# Edits to a minibinder for a YdhG-like domain-containing protein

Target, a YdhG-like domain-containing protein: MTPTALPPITDPIGDYIAAQSVDMQPRLYEVYQAIASVLPDATEKMSYGIPTFWQGRNLIHFAAFTRHIGIYPGSKAIEAFNDRLTEYKTSKGTIQIPNDKPLPLGLIKELAQWSKEHNAR

Starting binder: PSLAYKQLAAAIEQFVEEHEAGIEIEEGSAETFADLFKDSIEEMALNGEDVKAFHEKVRREVPPETLELIEEFLRKFLTEEDLRKVYQ

Folding the sequences together gives this model.
Amino acid sequence: MTPTALPPITDPIGDYIAAQSVDMQPRLYEVYQAIASVLPDATEKMSYGIPTFWQGRNLIHFAAFTRHIGIYPGSKAIEAFNDRLTEYKTSKGTIQIPNDKPLPLGLIKELAQWSKEHNAR
Amino acid sequence: PSLAYKQLAAAIEQFVEEHEAGIEIEEGSAETFADLFKDSIEEMALNGEDVKAFHEKVRREVPPETLELIEEFLRKFLTEEDLRKVYQ
């Protein structure tokens, strides 16, 4: 059984991940799988050049940078999780996961689920 | 060009396409766009890329009406400190 999260040849998020450095691809795939696991009804697409989960609205994005992965759940999610994000660099609507830190997959799933519950249509 | 450059250029192209098509850009999307714009400019600067030249290219190539909307969203969704860093 192949995982349903594995991209087909035309899947834009899979193509995005494959275009990144080989060292980062497993890490990006883990982020993708974590989000997909809690958003089974979301459309997976590219928006603004980055991986996006959409369900009536954009729910959450992620993007690769040289030294971190950016997670974009929106400012309301960042505000709601404020006390749990103290160890990460954040901006108004983003959290940065340094490439040399363990992936907080549970936290990422909770951010995605929160956005679904508060923003999905 | 760097990953940050390519990602920001693609984001701007999509923003232009949506605005020209008369698609209303909802608040959450405008917020993500502003945050991505800031993150990408910061990374380009850290990589030693010519951020001023990038802004000049955007000003030259993006329709004035669309550029005005982009700038409005950056002011709305970025902190004053981050806005200054974007346009330094």
């Amino acid at each position: 059984m192949t995982p349903t999260a594995l991209p087909p040849i035309t899947d834009p998020i899979g193509d995005y991940i494959a275009a990144q450095s080989v060292d980062m691809q497993p890490r990006l795939y883990e982020v993708y799988q974590a989000i997909a696991s809690v958003l089974p009804d979301a459309t997976e697409k590219m928006s603004y050049g980055i991986p996006t989960f959409w369900q009536g609205r954009n729910l959450i994005h992620f993007a690769a940078f040289t030294r971190h992965i950016g997670i974009y759940p929106g400012s309301k999610a960042i505000e709601a999780f404020n006390d749990r994000l103290t160890e990460y660099k954040t901006s108004k609507g983003t959290i940065q996961i340094p490439n040399d830190k363990p992936l907080p997959l549970g936290l990422i799933k909770e951010l995605a689920q929160w956005s679904k519950e508060h923003n999905a249509r | 060009p760097s990953l940050a450059y390519k990602q920001l250029a693609a984001a701007i192209e999509q923003f232009v396409e949506e605005h020209e098509a008369g698609i209303e850009i909802e608040e959450g999307s405008a917020e993500t766009f502003a945050d991505l714009f800031k993150d990408s400019i910061e990374e380009m600067a850290l990589n030693g890329e010519d951020v001023k030249a990038f802004h000049e290219k955007v000003r030259r190539e993006v329709p004035p009406e669309t550029l005005e909307l982009i700038e409005e969203f950056l002011r709305k969704f970025l902190t004053e400190e981050d806005l200054r860093k974007v346009y330094q």

All structures and binding effects described here were predicted by computation, not measured.

## Trial 1: K38->Y

K38->Y, in helix 2, ranked level with the start, which remained the working design. The lysine had grazed target S91, and the tyrosine only brushed target K89, suggesting a peripheral position.

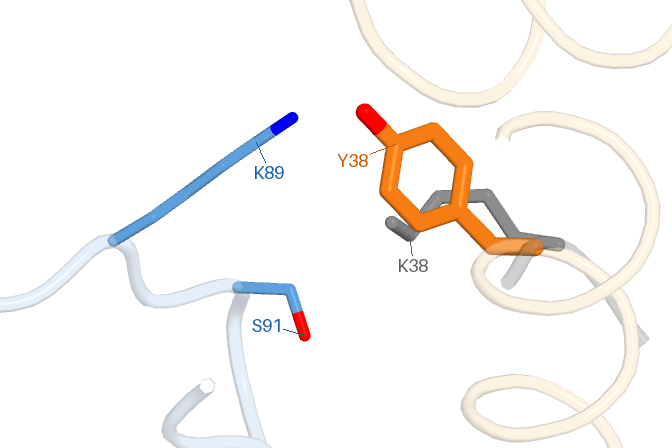
K38->Y with target K89 and S91, the old side chain in gray, the new in orange and target residues in blue. In every panel, a dashed line is a polar contact in that particular model; the text follows the consensus of the predictions, so the two can differ.

## Trial 2: F33->Y

The predicted effect of F33->Y in helix 2 was neutral, so phenylalanine stayed. Either ring lay against target Y48, and the added hydroxyl found no partner on the target.

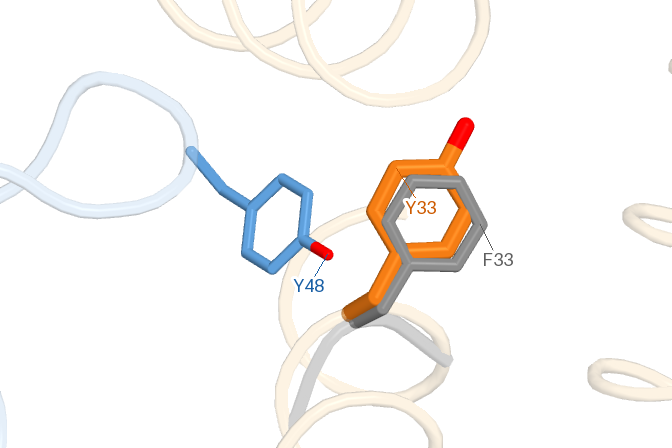
F33->Y with target Y48.

## Trial 3: Q14->H and S29->Y

Together, Q14->H in helix 1 and S29->Y in helix 2 underperformed in silico. Histidine still touched target Y48 but lost glutamine's hydrogen bond to its backbone. Tyrosine added contact with target S47 but gave up serine's bond to target N58. Extra packing apparently could not replace these polar links, though neither edit was tested alone.

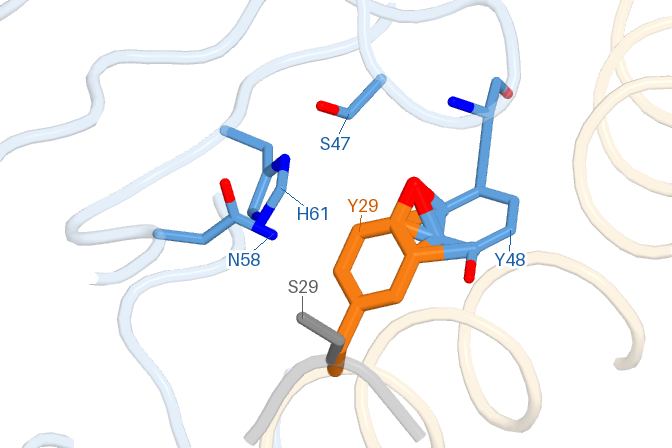
S29->Y with target S47, Y48, N58 and H61.

## Trial 4: Q7->W and D35->T

Pairing Q7->W in helix 1 with D35->T in helix 2 had a negative predicted effect. Tryptophan rested against target Y16 and G49, without glutamine's hydrogen bonds to Y16 and the A64 backbone. Threonine kept aspartate's packing but lost its bond to the target's G93 backbone. This trial could not apportion the cost.

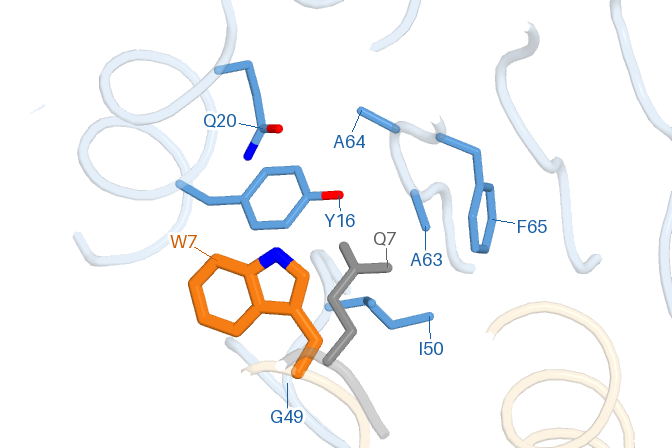
Q7->W with target Y16, G49 and A64.

## Trial 5: Q7->R and S29->N

Q7->R with S29->N left the ranking about unchanged and was not kept. Arginine traded the hydrogen bond to target Y16 for contact with target I50 and F65. The bonds to the target's A64 backbone and N58 both survived, which may explain the tolerance.

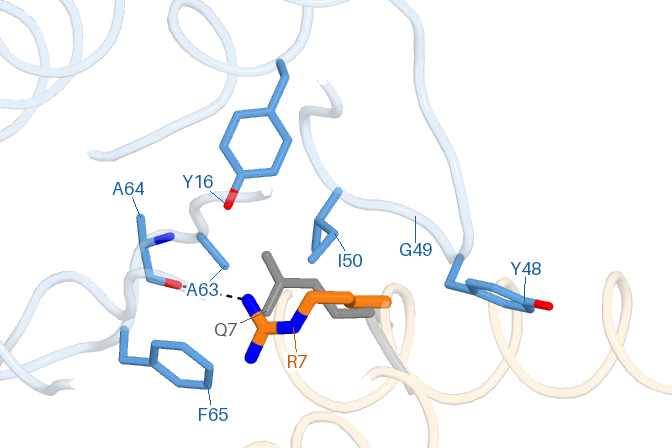
Q7->R with target Y16, I50, A64 and F65.

## Trial 6: D35->M and D39->L

The helix 2 pair D35->M and D39->L ranked far lower than the working design. Methionine only skimmed the target around Y72 and T94 and lost the G93 backbone bond. Leucine stayed against target F65 but could not hydrogen-bond to target Y72. Binder E18 and S29 also lost their bonds to the target, so these hydrophobic replacements may have unsettled the wider interface.

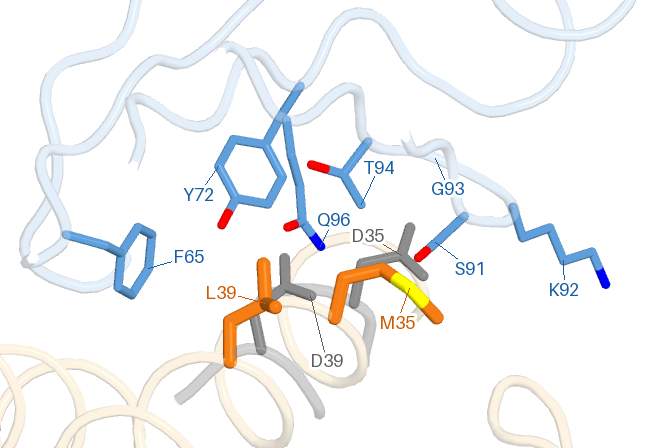
D35->M and D39->L with target F65, Y72, G93 and T94.

## Trial 7: I25->L and F77->R

I25->L in a loop and F77->R in helix 4 made little difference in silico and were dropped. Before and after, these side chains only grazed target Y48 and K92, respectively, so probably little was at stake.

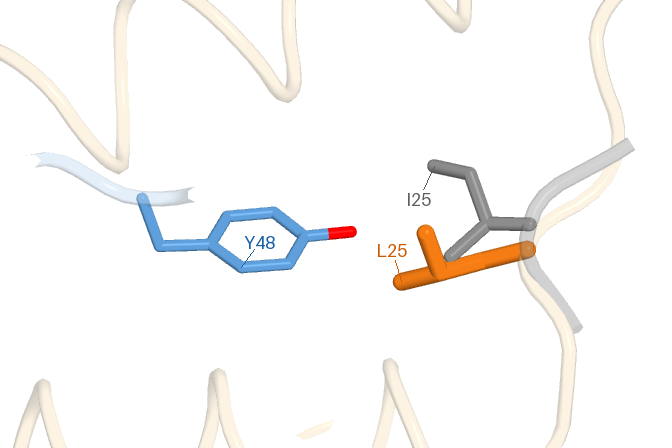
I25->L with target Y48.

## Trial 8: S29->D

S29->D outperformed the start in silico and became the working design. Like serine, aspartate touched target Y48 and hydrogen-bonded to target N58. Binder L36 gained contact with Y48, while binder L3 lost target A64. A carboxylate may be a better acceptor here, or suit the positive charge of neighboring target R57, but the contacts did not settle the reason.

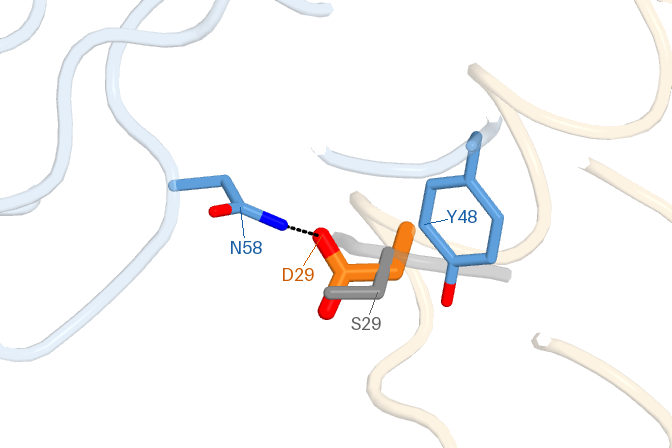
S29->D with target Y48 and N58.

## Trial 9: D35->T

Alone, D35->T ranked alongside the new working design and was not adopted. Threonine stayed against target Y72 and T94 but lost the hydrogen bonds to target S91 and G93. This hinted that tryptophan had caused the drop in trial 4, although the background differed.

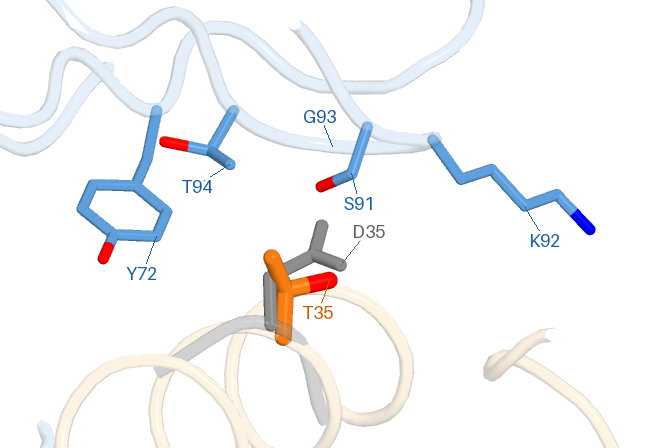
D35->T with target Y72, S91, G93 and T94.

## Trial 10: D35->S and K76->L

D35->S with K76->L in helix 4 had a neutral predicted effect, and neither was kept. Serine preserved the packing against target Y72 and T94 and the G93 backbone bond, though not the bond to target S91. Leucine gave up only a glancing contact with target K92.

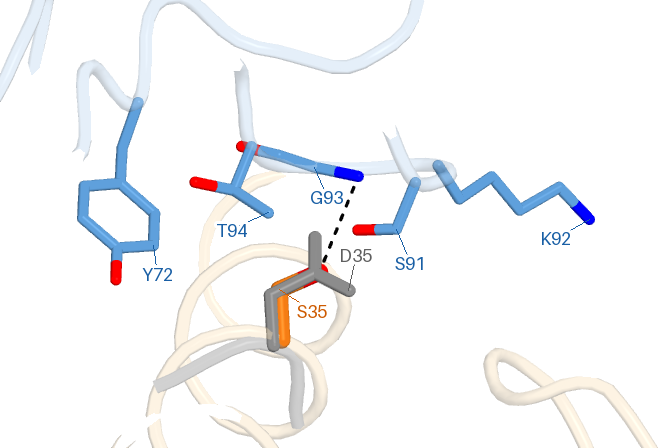
D35->S with target Y72, S91, G93 and T94.

## Trial 11: D35->P

D35->P roughly matched the working design in silico, so aspartate stayed. Proline made no hydrogen bonds to the target but still met Y72 and T94. Every tolerated residue here was compact and kept that packing, which seemed to matter more than the bonds.

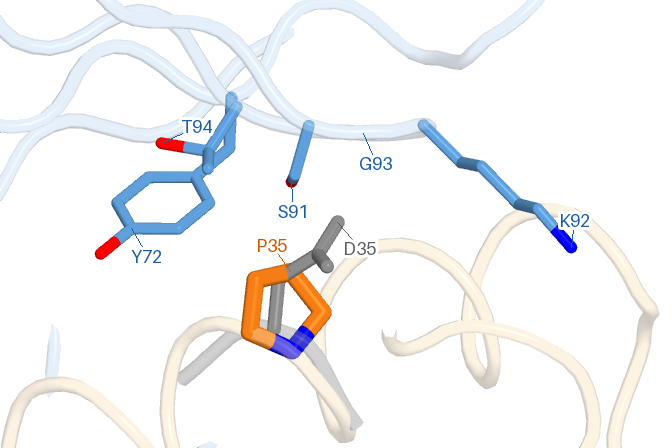
D35->P with target Y72 and T94.

## Trial 12: E18->W

The predicted effect of E18->W in helix 1 was strongly negative. Glutamate had hydrogen-bonded to target Y48, whereas tryptophan merely leaned against it. A new salt bridge from binder E42 to target K89 evidently did not compensate.

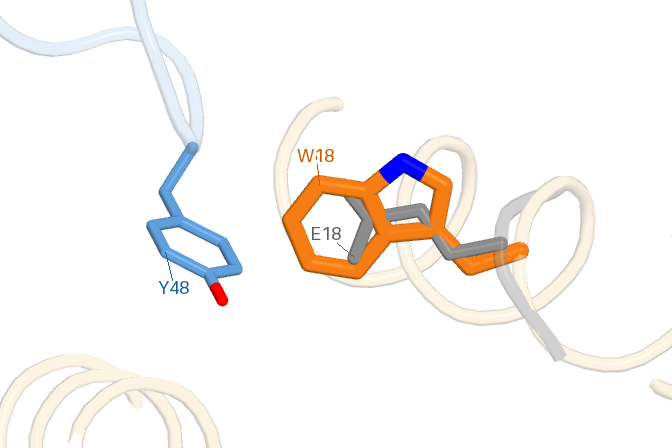
E18->W with target Y48.

## Trial 13: E18->P

E18->P ranked far lower than the working design. Proline made no lasting contact with the target, binder F33 lost target Y48, and binder Q14 lost its bond to target S47. Proline may have distorted the helix, but the loss shared with tryptophan was the hydrogen bond to Y48, the likeliest common cause.

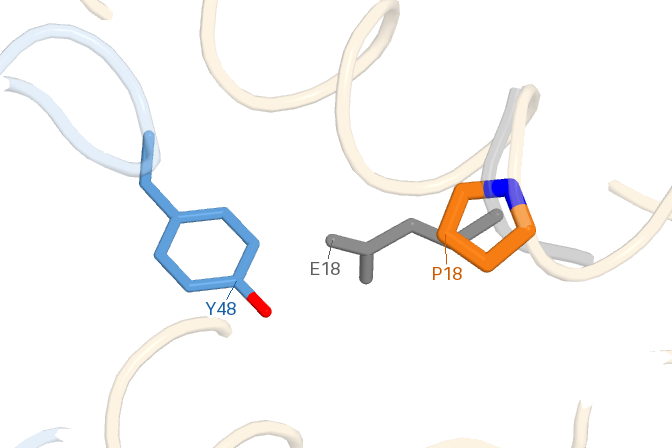
E18->P with target Y48.

## Trial 14: E43->D and D82->E

E43->D in helix 2 with D82->E in helix 5 ranked higher, and both entered the working design. Aspartate kept the packing against target F65 and T66 and the hydrogen bonds to the side chain and backbone of T66. Binder N47 gained a bond to that threonine, perhaps because the shorter acid drew the helix closer. Binder E82 newly brushed target S91, and neither edit could be credited alone.

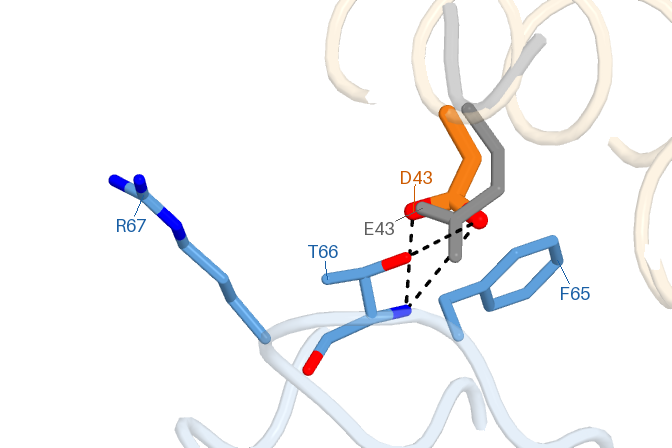
E43->D with target F65, T66 and R67.

## Trial 15: L46->E

L46->E in helix 2 produced no clear change in rank and was left behind. Leucine's packing against target T66 and R67 gave way to a salt bridge with R67, which also gained a hydrogen bond from binder N47. The exchange appeared roughly even.

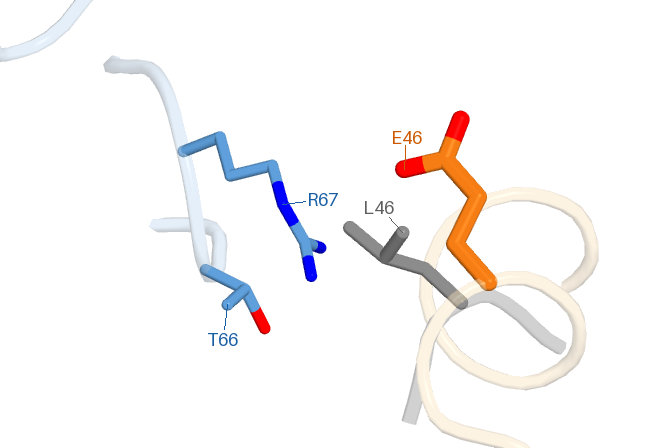
L46->E with target T66 and R67.

## Trial 16: E26->Q and D43->Q

Combining the loop edit E26->Q with D43->Q gave a design that underperformed in silico. Neutralizing binder E26 removed its salt bridges to target R57 and R121. Binder Q43 kept aspartate's contacts, but binder L46 lost target T66 and R67, and binder N47 lost its bond to T66. Lost charge, added length or both could have been responsible.

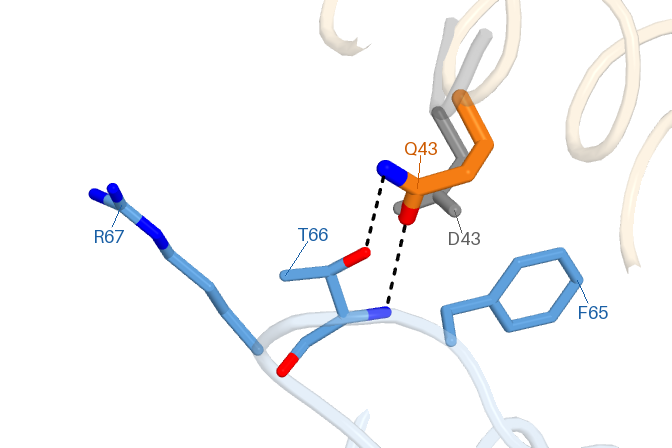
D43->Q with target F65, T66 and R67.

## Trial 17: A11->V

A11->V in helix 1 ranked lower. Valine touched target Y48 as alanine had, but binder F33 and L36 both lost contact with that ring, suggesting that the branched side chain crowded it.

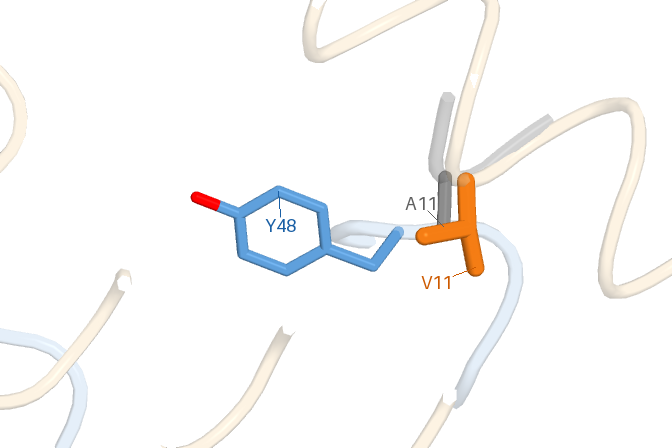
A11->V with target Y48.

## Trial 18: A11->F

For A11->F, the predicted effect was negative. Phenylalanine also met target Y48 while binder F33 and L36 lost it, and binder Q14 lost its bond to target S47. Alanine's small size probably left room for the tyrosine to settle between the helices.

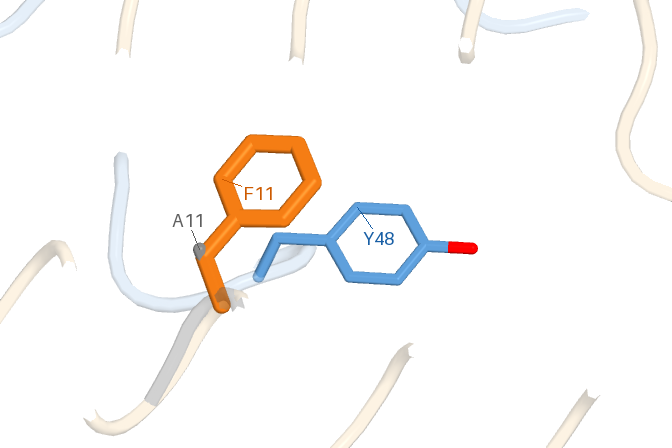
A11->F with target Y48.

## Trial 19: D29->R and L46->K

D29->R with L46->K underperformed the working design in silico. Arginine formed hydrogen bonds to target S47 and Y48 but lost the one to target N58. Lysine gave up leucine's packing and sat near the like charge of target K89. Both edits plausibly clashed with the target's basic residues, but their effects were not separated.

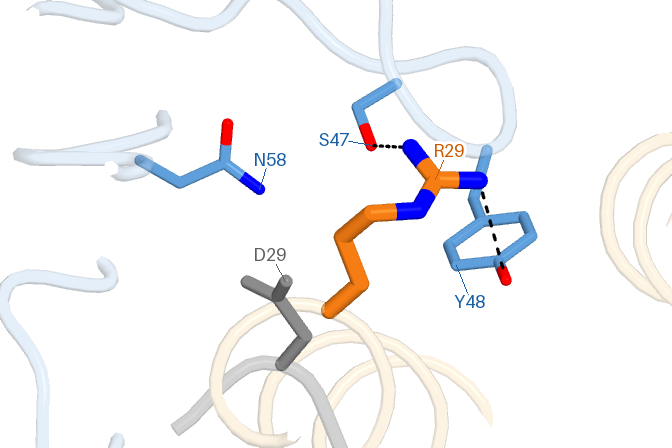
D29->R with target S47, Y48 and N58.

## The final design: S29->D, E43->D and D82->E

The best design was the one from trial 14, carrying S29->D, E43->D and D82->E. It ranked far higher than the start, and its interface was predicted with confidence.

Final binder: PSLAYKQLAAAIEQFVEEHEAGIEIEEGDAETFADLFKDSIEDMALNGEDVKAFHEKVRREVPPETLELIEEFLRKFLTEEELRKVYQ

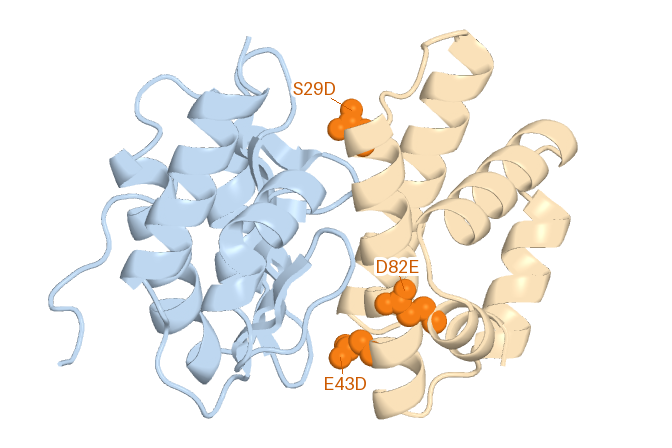
The final complex, with the target in pale blue, the binder in pale orange and the side chains of S29->D, E43->D and D82->E as orange spheres.

## What this target wants from a binder

The predictions favored a binder that enclosed target Y48 between helices 1 and 2. On the binder, that meant a small A11, a hydrogen-bonding E18, and hydrophobic contact from L36 and F33, where tyrosine also served. Binder Q7 and Q14 added hydrogen bonds, and paired edits that put rings there ranked lower.

Elsewhere the favored binder was acidic, with E26 pairing with target R57 and R121, D29 bonding to target N58, D39 to target Y72 and Q96, and D43 to target T66. Among these, only the benefit of D29 was isolated. Binder position 35 accepted several compact residues that stayed against target Y72 and T94, and position 46 took leucine or glutamate.

The predictions weighed most heavily against removing binder E18's hydrogen bond and against placing larger hydrophobic residues at positions 35 and 39 together. They also disfavored enlarging A11, neutralizing positions 26 and 43 together, and making positions 29 and 46 both positive.